The target is a bacterial gamma-butyrobetaine hydroxylase-like N-terminal domain-containing protein: MEKHIPVEINHVKAQRLVRITWDDGHVGDYPLEHLRGYCPCALCQGHDAALGTKFISVPGVGLQTIAPVGNYAVEFHWQDGHSTGIYSYDYLRSLCPCAACVSEQESE

The starting binder is a nanobody (VHH): QVQLQESGGGLVQAGGSLRLSCAASERIDRFNAMGWYRQAPGKEREFVATIANDGRTHYADSVKGRFTISRDNAKNTVYLQMNSLKPEDTAVYYCAAFLWRGSEFYSYWGQGTQVTVSS

Modelled complex:
């Protein structure tokens, strides 16, 4: 299990995505709806954590801010007022939607 | 405001070695990571190596096995040991530091040091 940390996090407003550059040189482009839809908080995932991550469609969602949580995670503060999800760096890496990362997750 | 100063660049023949240093104006144990990047003429800046605050390292495929990143927290300095240098390693090498300050994520960059590898 390889751990990674971000070396750059940018909200690319014109493209409605968050770009994360990782400490191994990997770059992930996360659409806002992707991040919001996979919010890991109990309200979004329900109180039954036995299943995999649930996706919730929130079309047109806006991002207000990104804030650190310790040295292992971030929270996204959404313009709809939602901010209770804590996205660990491991979780964010697992969510990377690029073809290579998606292929890696499907083989596991 | 973090200031980073690189040193140790120069002209070296292929197969040779250089050790780059990057002195930081602040404690480097506060950074989430530090790293080395390089830019050859007419090319975009590319990732070379990083070291995280927990000491974990990563390398570009083109330098694995030849370059080693390390740090000395007491001296506020990160190093890049470059062995078995090739002409394609010729570039300006930049030191970088990355951290959160409050709710802002910052990248700090040095001025760069020239490495030239002659064939």

The site centres on the target's N-terminal stretch, a loop from Glu2 to Pro6 that runs into a strand from Val7 to His11. It also takes in the loop residues Asp23 and Asp24, neighbouring Gly25, and the strand residues Thr65, Ile66, Pro68 and Val74. Numbering is sequential along each chain and follows no antibody scheme. All structures and binding outcomes here are computed by a model, not measured. Each design makes one or more swaps in the incumbent, the best binder so far.

Design 1 makes the swap F98H in CDR3. The model cannot place the starting nanobody reliably, so Phe98 has no contacts to describe. By the model, the variant is far more likely to bind, and it becomes the incumbent. His98 rests against the target's Val7 and hydrogen-bonds to its backbone. Histidine probably suits this spot because it keeps a flat ring while adding nitrogens that can pair with a strand's backbone.

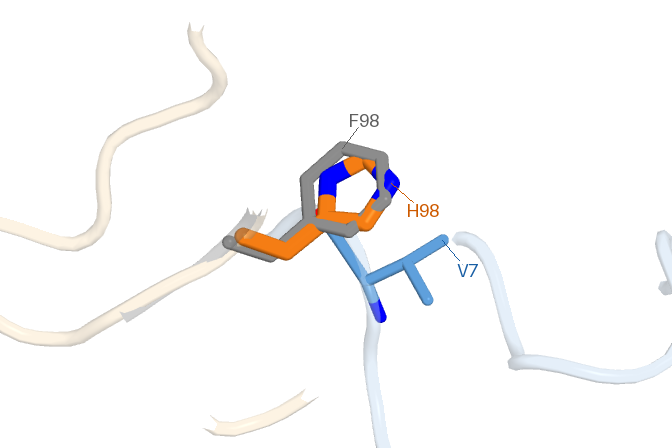
F98H beside the target's Val7, with the old side chain in gray, the new one in orange and the target in blue. Only one of the repeated predictions is pictured each time, with dashes for its possible hydrogen bonds; the text counts only contacts that most of the models share.

Design 2 is R56G+S107R. Arg56 in CDR2 lies against the target's Lys3, and Ser107 in CDR3 hydrogen-bonds to the backbone of the target's Val7. The model finds this pair much less likely to bind, and the incumbent stays. No dependable pose emerges. Glycine may loosen CDR2, or arginine may crowd the target strand, but this design cannot separate the two.

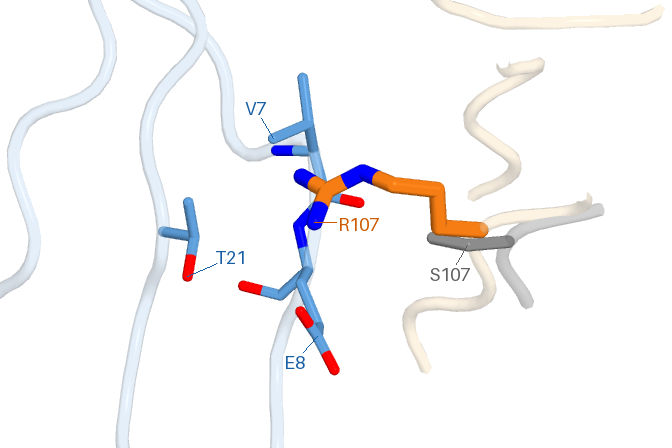
S107R laid onto the incumbent's pose, with target residues Val7, Glu8 and Thr21.

Design 3, Y106E, replaces a CDR3 tyrosine that has no lasting contact with the target. Binding is more likely by the model, so Glu106 is carried forward. The glutamate makes no stable contact either, which leaves the gain unexplained by the interface.

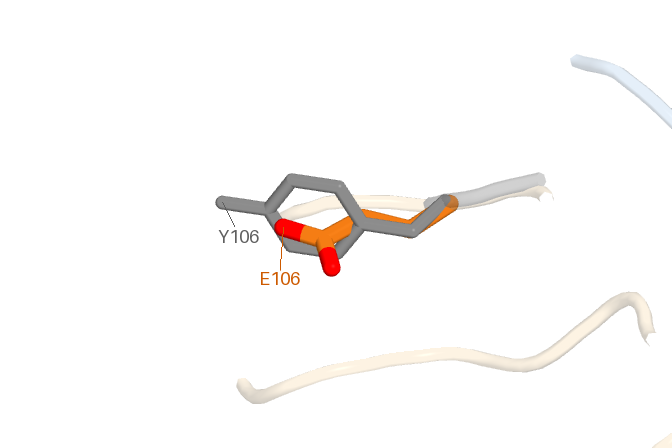
Y106E, with no target residue near enough to be drawn.

Design 4 puts T50N in CDR2, where Thr50 sits against the target's Asp23 and hydrogen-bonds to its backbone. The model rates it less likely to bind, and Thr50 is kept. Asn50 still touches Asp23 but loses the hydrogen bond. Polarity alone seems insufficient, as the bond probably depends on where threonine holds its hydroxyl.

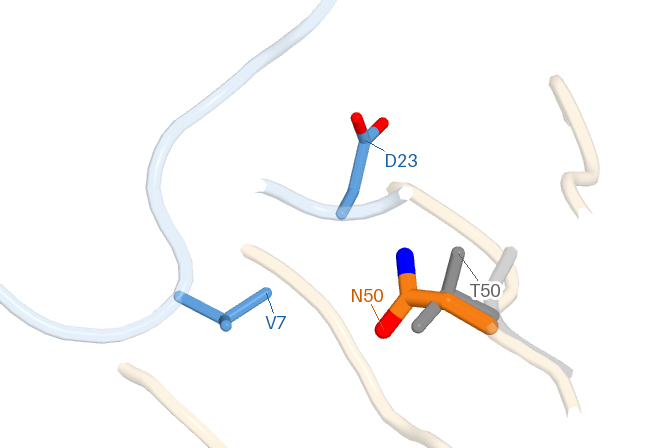
T50N with the target's Val7 and Asp23.

Design 5 is R56L. In the current incumbent, Arg56 both touches the target's Lys3 and hydrogen-bonds to its backbone. The predicted chance of binding is about the same, and the incumbent stands. Leu56 keeps the contact without the hydrogen bond, while the binder's Asp54 gains a salt bridge to Lys3. Either the arginine's bond matters little or the new bridge makes up for it.

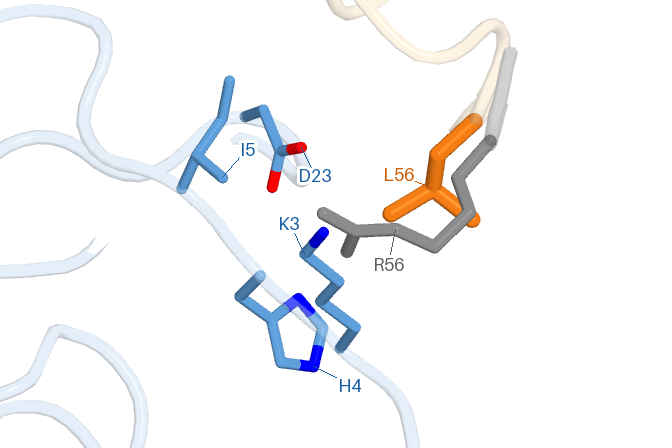
R56L among target residues Lys3, His4, Ile5 and Asp23.

Design 6, H98I, exchanges the histidine that touches the target's Val7 and bonds to its backbone. The result is far less likely to bind, by the model, and is set aside. The nanobody no longer has a well-defined placement. Isoleucine, like the original phenylalanine, cannot hydrogen-bond through its side chain, which supports the idea that this position needs a polar partner for the strand.

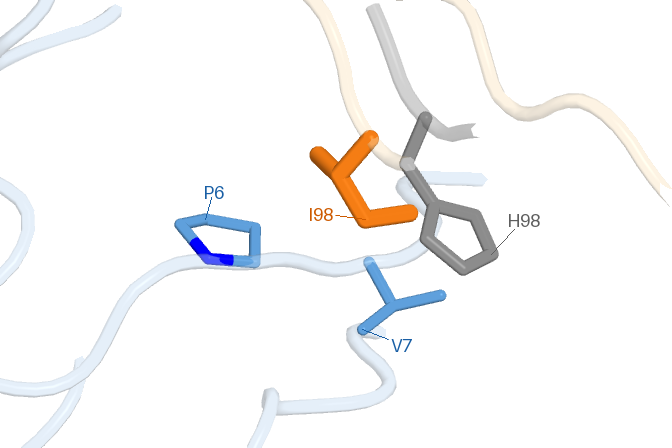
H98I next to the target's Pro6 and Val7.

Design 7 tries T50M at the threonine that bonds to the backbone of the target's Asp23. Modelled binding becomes much less likely, so Thr50 remains. The model settles on no clear pose. Methionine lacks the hydroxyl, as asparagine does, and its greater length may also be hard to fit so close to the target loop.

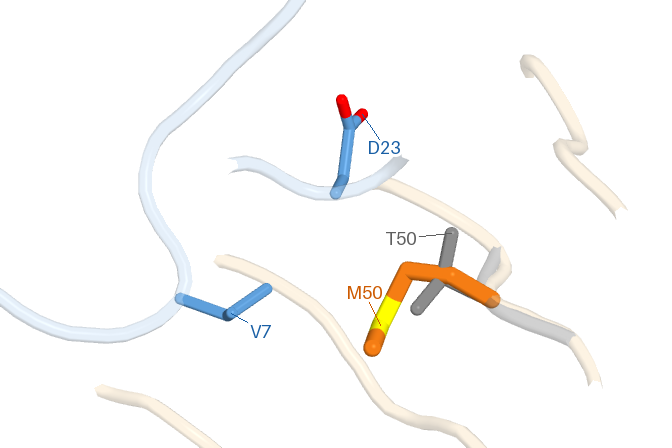
T50M laid onto the incumbent's pose, near the target's Val7 and Asp23.

Design 8 is S103A, at a CDR3 serine that only grazes the target's Ile66 and Pro68. The model sees it as about equally likely to bind, and the swap is not adopted. Ala103 brushes the same residues, suggesting that the serine hydroxyl contributes little in this incumbent.

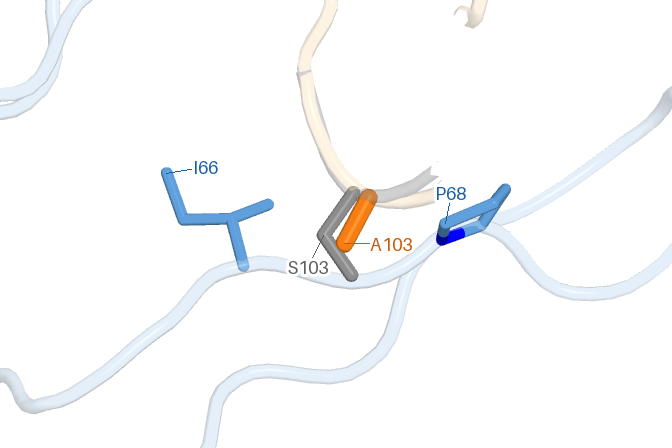
S103A with target residues Ile66 and Pro68.

Design 9 makes the swap W100Y in CDR3. Trp100 lies on a hydrophobic patch formed by the target's Ile9, Pro68 and Val74, and hydrogen-bonds to the target's Tyr89. By the model, this variant is far less likely to bind, and Trp100 stays. Tyr100 only skims Pro68. Other contacts go too: the binder's His58 and His98 lose their hydrogen bonds to the target's Asp23 and Val7, and the binder's Phe105 comes away from the target's Pro6. The broad indole ring probably covers the patch as a single ring cannot, steadying the rest of the interface.

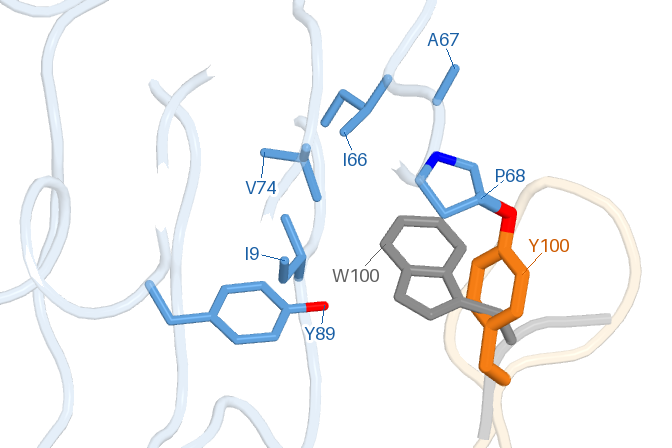
W100Y among the target's Ile9, Ile66, Ala67, Pro68, Val74 and Tyr89.

Design 10 is H58N in CDR2. His58 touches the target's Glu2, His4, Asp23 and Asp24, and hydrogen-bonds to all but Asp24. Binding is about as likely as before in the model, leaving the incumbent in place. Asn58 keeps the bond to Asp23 and touches both aspartates, but gives up Glu2 and His4. This suggests that Asp23 is the partner that matters most here.

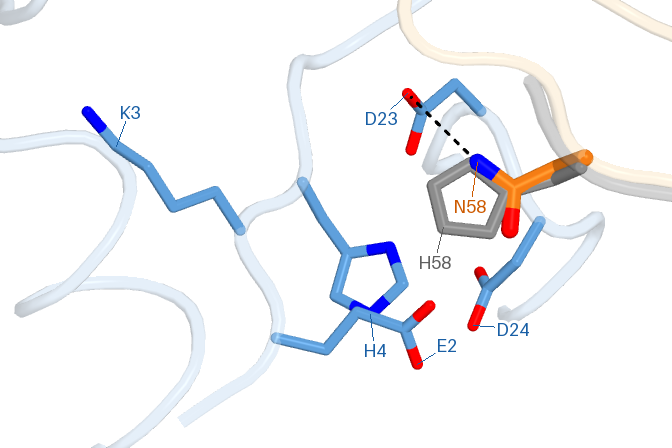
H58N with target residues Glu2, Lys3, His4, Asp23 and Asp24.

Design 11, W100L+S103W, changes both the tryptophan covering the target's Ile9, Pro68 and Val74 and the serine at the fringe of its Ile66 and Pro68. The model judges it much less likely to bind, and neither swap is kept. Leu100 makes only glancing contact with the target's Pro68 and Tyr89, and Trp103 scarcely reaches Ile66. The binder's His58 trades its contact with the target's His4 and its bond to Asp23 for a bond to the Lys3 backbone, while the binder's Ser107 shifts its bond from the target's Val7 to Glu8. The swaps are not separated, but a tryptophan at 103 apparently cannot stand in for one at 100.

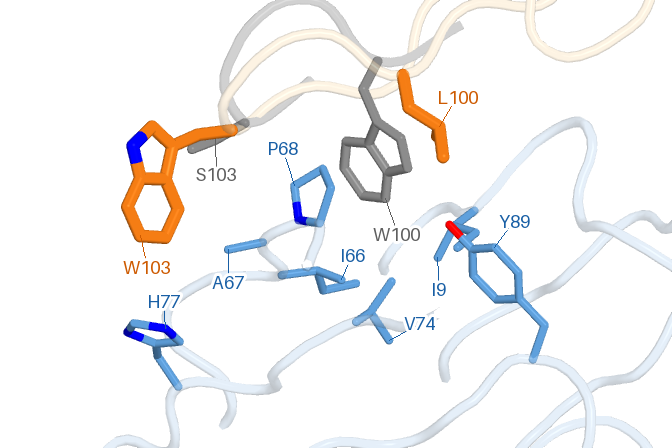
W100L+S103W with the target's Ile9, Ile66, Ala67, Pro68, Val74, His77 and Tyr89.

Design 12, S107G, removes the serine side chain that bonds to the backbone of the target's Val7. It is less likely to bind, by the model, so Ser107 is retained. Gly107 holds no consistent contact with the target. The missing bond is a plausible cause, and glycine's flexibility may add to the cost.

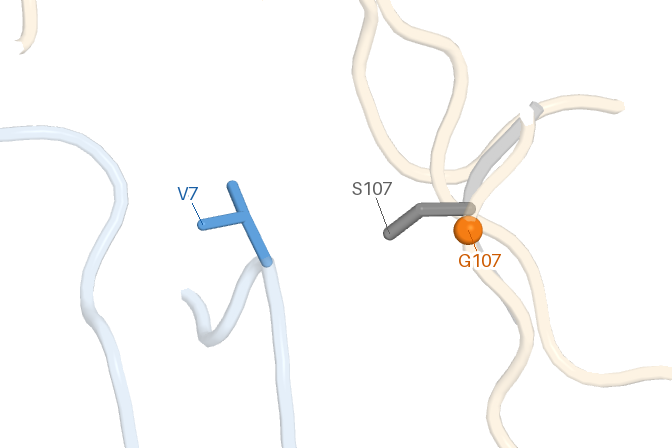
S107G beside the target's Val7.

Design 13 is H58A, at the histidine that bonds to the target's Glu2, His4 and Asp23. The predicted likelihood of binding falls, and the incumbent is unchanged. Ala58 touches only the target's Asp24. Since asparagine keeps the Asp23 bond and is tolerated, the loss of that polar link is the likely reason.

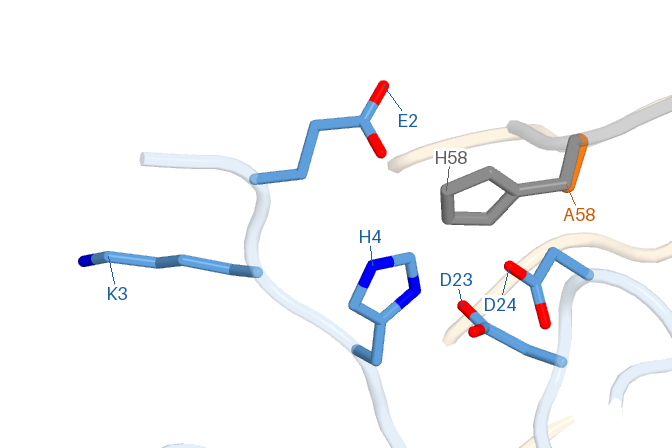
H58A facing the target's Glu2, Lys3, His4, Asp23 and Asp24.

Design 14 combines H58K+F105L. His58 bonds to the target's Glu2, His4 and Asp23, while Phe105 in CDR3 lies along the target from Pro6 to Ile9. The model finds this design more likely to bind, and it becomes the incumbent with both swaps. Lys58 forms salt bridges with Glu2 and Asp23 and hydrogen-bonds to His4 and the backbone of the target's Lys3. Leu105 covers the same stretch as the phenylalanine and adds a backbone-to-backbone hydrogen bond with Ile9.

The rest of CDR3 adjusts. Its Ser103 now bonds to the backbone of the target's Ile66, and its Glu104 touches and bonds to the target's Asn10. Trp100 loses its bond to the target's Tyr89, and Ser107 its bond to the target's Val7. Lysine plausibly complements the acidic residues around it, and the smaller leucine may let the two backbones approach, but neither swap can be credited alone.

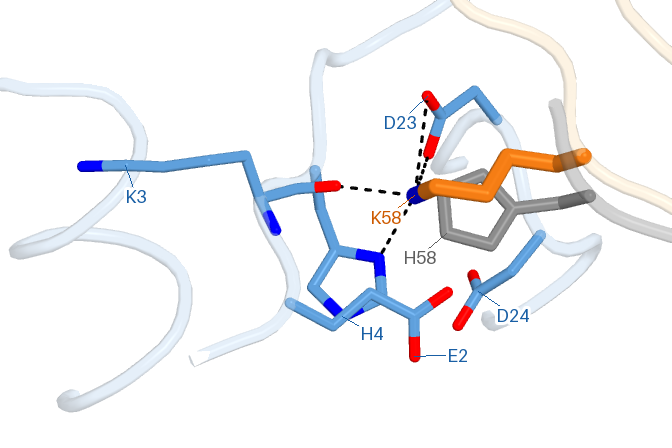
H58K with target residues Glu2, Lys3, His4, Asp23 and Asp24.

Design 15 is K58W+L105W. Lys58 bridges the target's Glu2 and Asp23, and Leu105 runs along its Pro6 to Ile9. By the model, binding is far less likely, and both swaps are dropped. The variant has no reliable pose to inspect. Losing the positive charge and forcing a bulky ring against the strand are both reasonable explanations, and their shares are unknown.

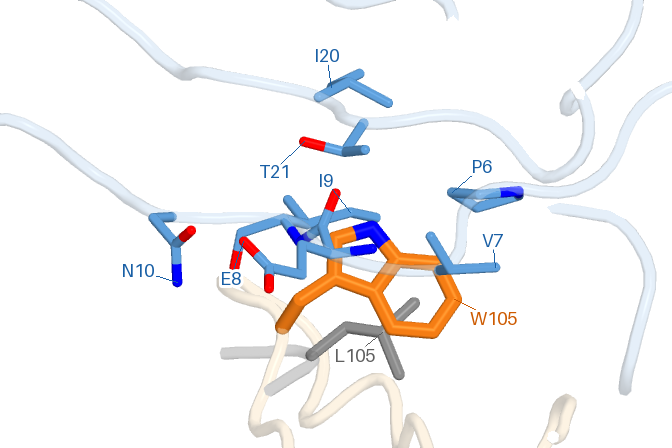
L105W laid onto the incumbent's pose, with the target's Pro6 to Asn10, Ile20 and Thr21.

Design 16 makes S107R by itself. In this incumbent, Ser107 touches and hydrogen-bonds to the target's Glu8. The variant comes out less likely to bind in the model, and serine stays. Arg107 keeps the contact and even forms a salt bridge with Glu8, so the contacts do not account for the decline. Together with the glycine result, it hints that a small polar side chain fits best, perhaps because a long one is costly to hold in place.

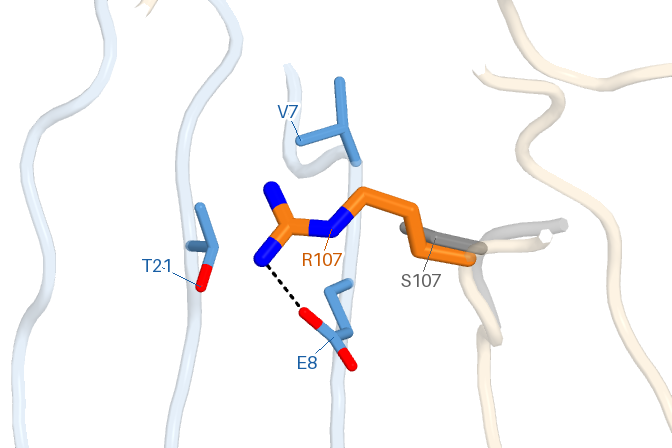
S107R near the target's Val7, Glu8 and Thr21.

Design 17 is W100E+E104F. Trp100 now covers the target's Ile9, Ile66, Pro68 and Val74, and Glu104 hydrogen-bonds to the target's Asn10 and the backbone of its His11. The model makes this design much less likely to bind, and the incumbent holds. No trustworthy placement is found. A charge on the hydrophobic patch is probably unfavorable, in line with the other designs lacking Trp100, though phenylalanine also cannot make the side-chain bonds of Glu104.

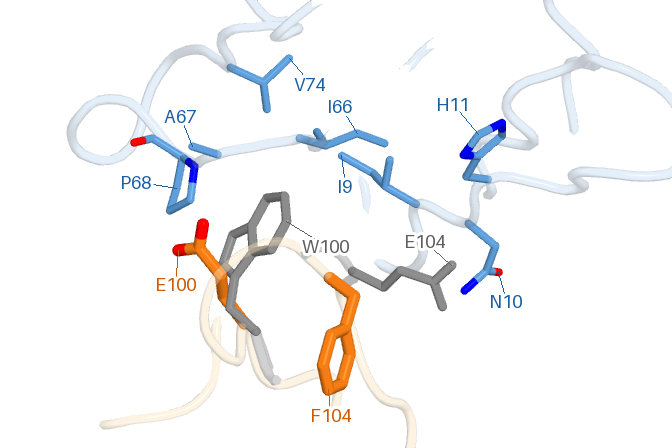
W100E+E104F laid onto the incumbent's pose, with the target's Ile9 to His11, Ile66 to Pro68, and Val74.

The best overall is design 14, which carries H58K+F98H+F105L+Y106E and is far more likely to bind than the start, by the model: QVQLQESGGGLVQAGGSLRLSCAASERIDRFNAMGWYRQAPGKEREFVATIANDGRTKYADSVKGRFTISRDNAKNTVYLQMNSLKPEDTAVYYCAAHLWRGSELESYWGQGTQVTVSS

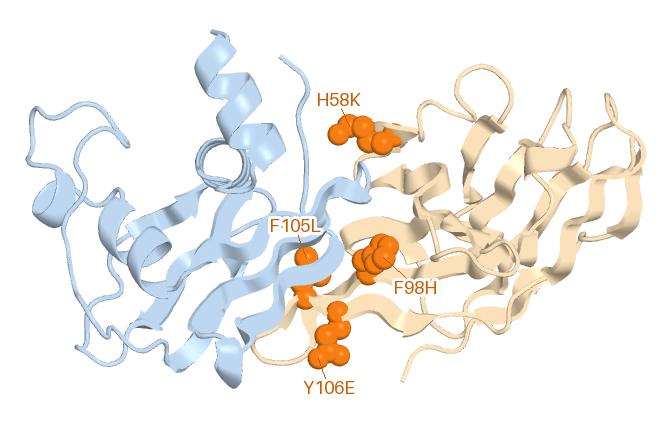
The whole final complex, with the target in pale blue, the binder in pale orange and the side chains that differ from the start as orange spheres.

The predictions favor a binder whose CDR3 follows the target's N-terminal strand and covers the hydrophobic patch beside it. Binder position 98 wants histidine, which bonds to the backbone of the target's Val7, and position 100 wants tryptophan spread over the target's Ile9, Ile66, Pro68 and Val74. Position 107 does best with a small polar serine. In the best design, the binder's Leu105 pairs with the backbone of the target's Ile9, and its Glu104 bonds to the target's Asn10 and His11, though neither position is tested alone. Glutamate is preferred to tyrosine at binder position 106 for no visible reason.

In CDR2, the predictions favor threonine at 50 to meet the backbone of the target's Asp23, and a polar side chain at 58 that reaches the same aspartate, with lysine in the best design. The binder's Ala52 against the target's Ile5, and its framework Phe47 against the target's Asp23 to Gly25, complete the modelled interface. Binder positions 56 and 103 tolerate leucine and alanine respectively. The swaps to avoid, by the model, are purely hydrophobic residues at 98, smaller or charged replacements for Trp100, longer side chains at 50, alanine at 58, tryptophans at 58 and 105 together, and glycine or arginine at 107.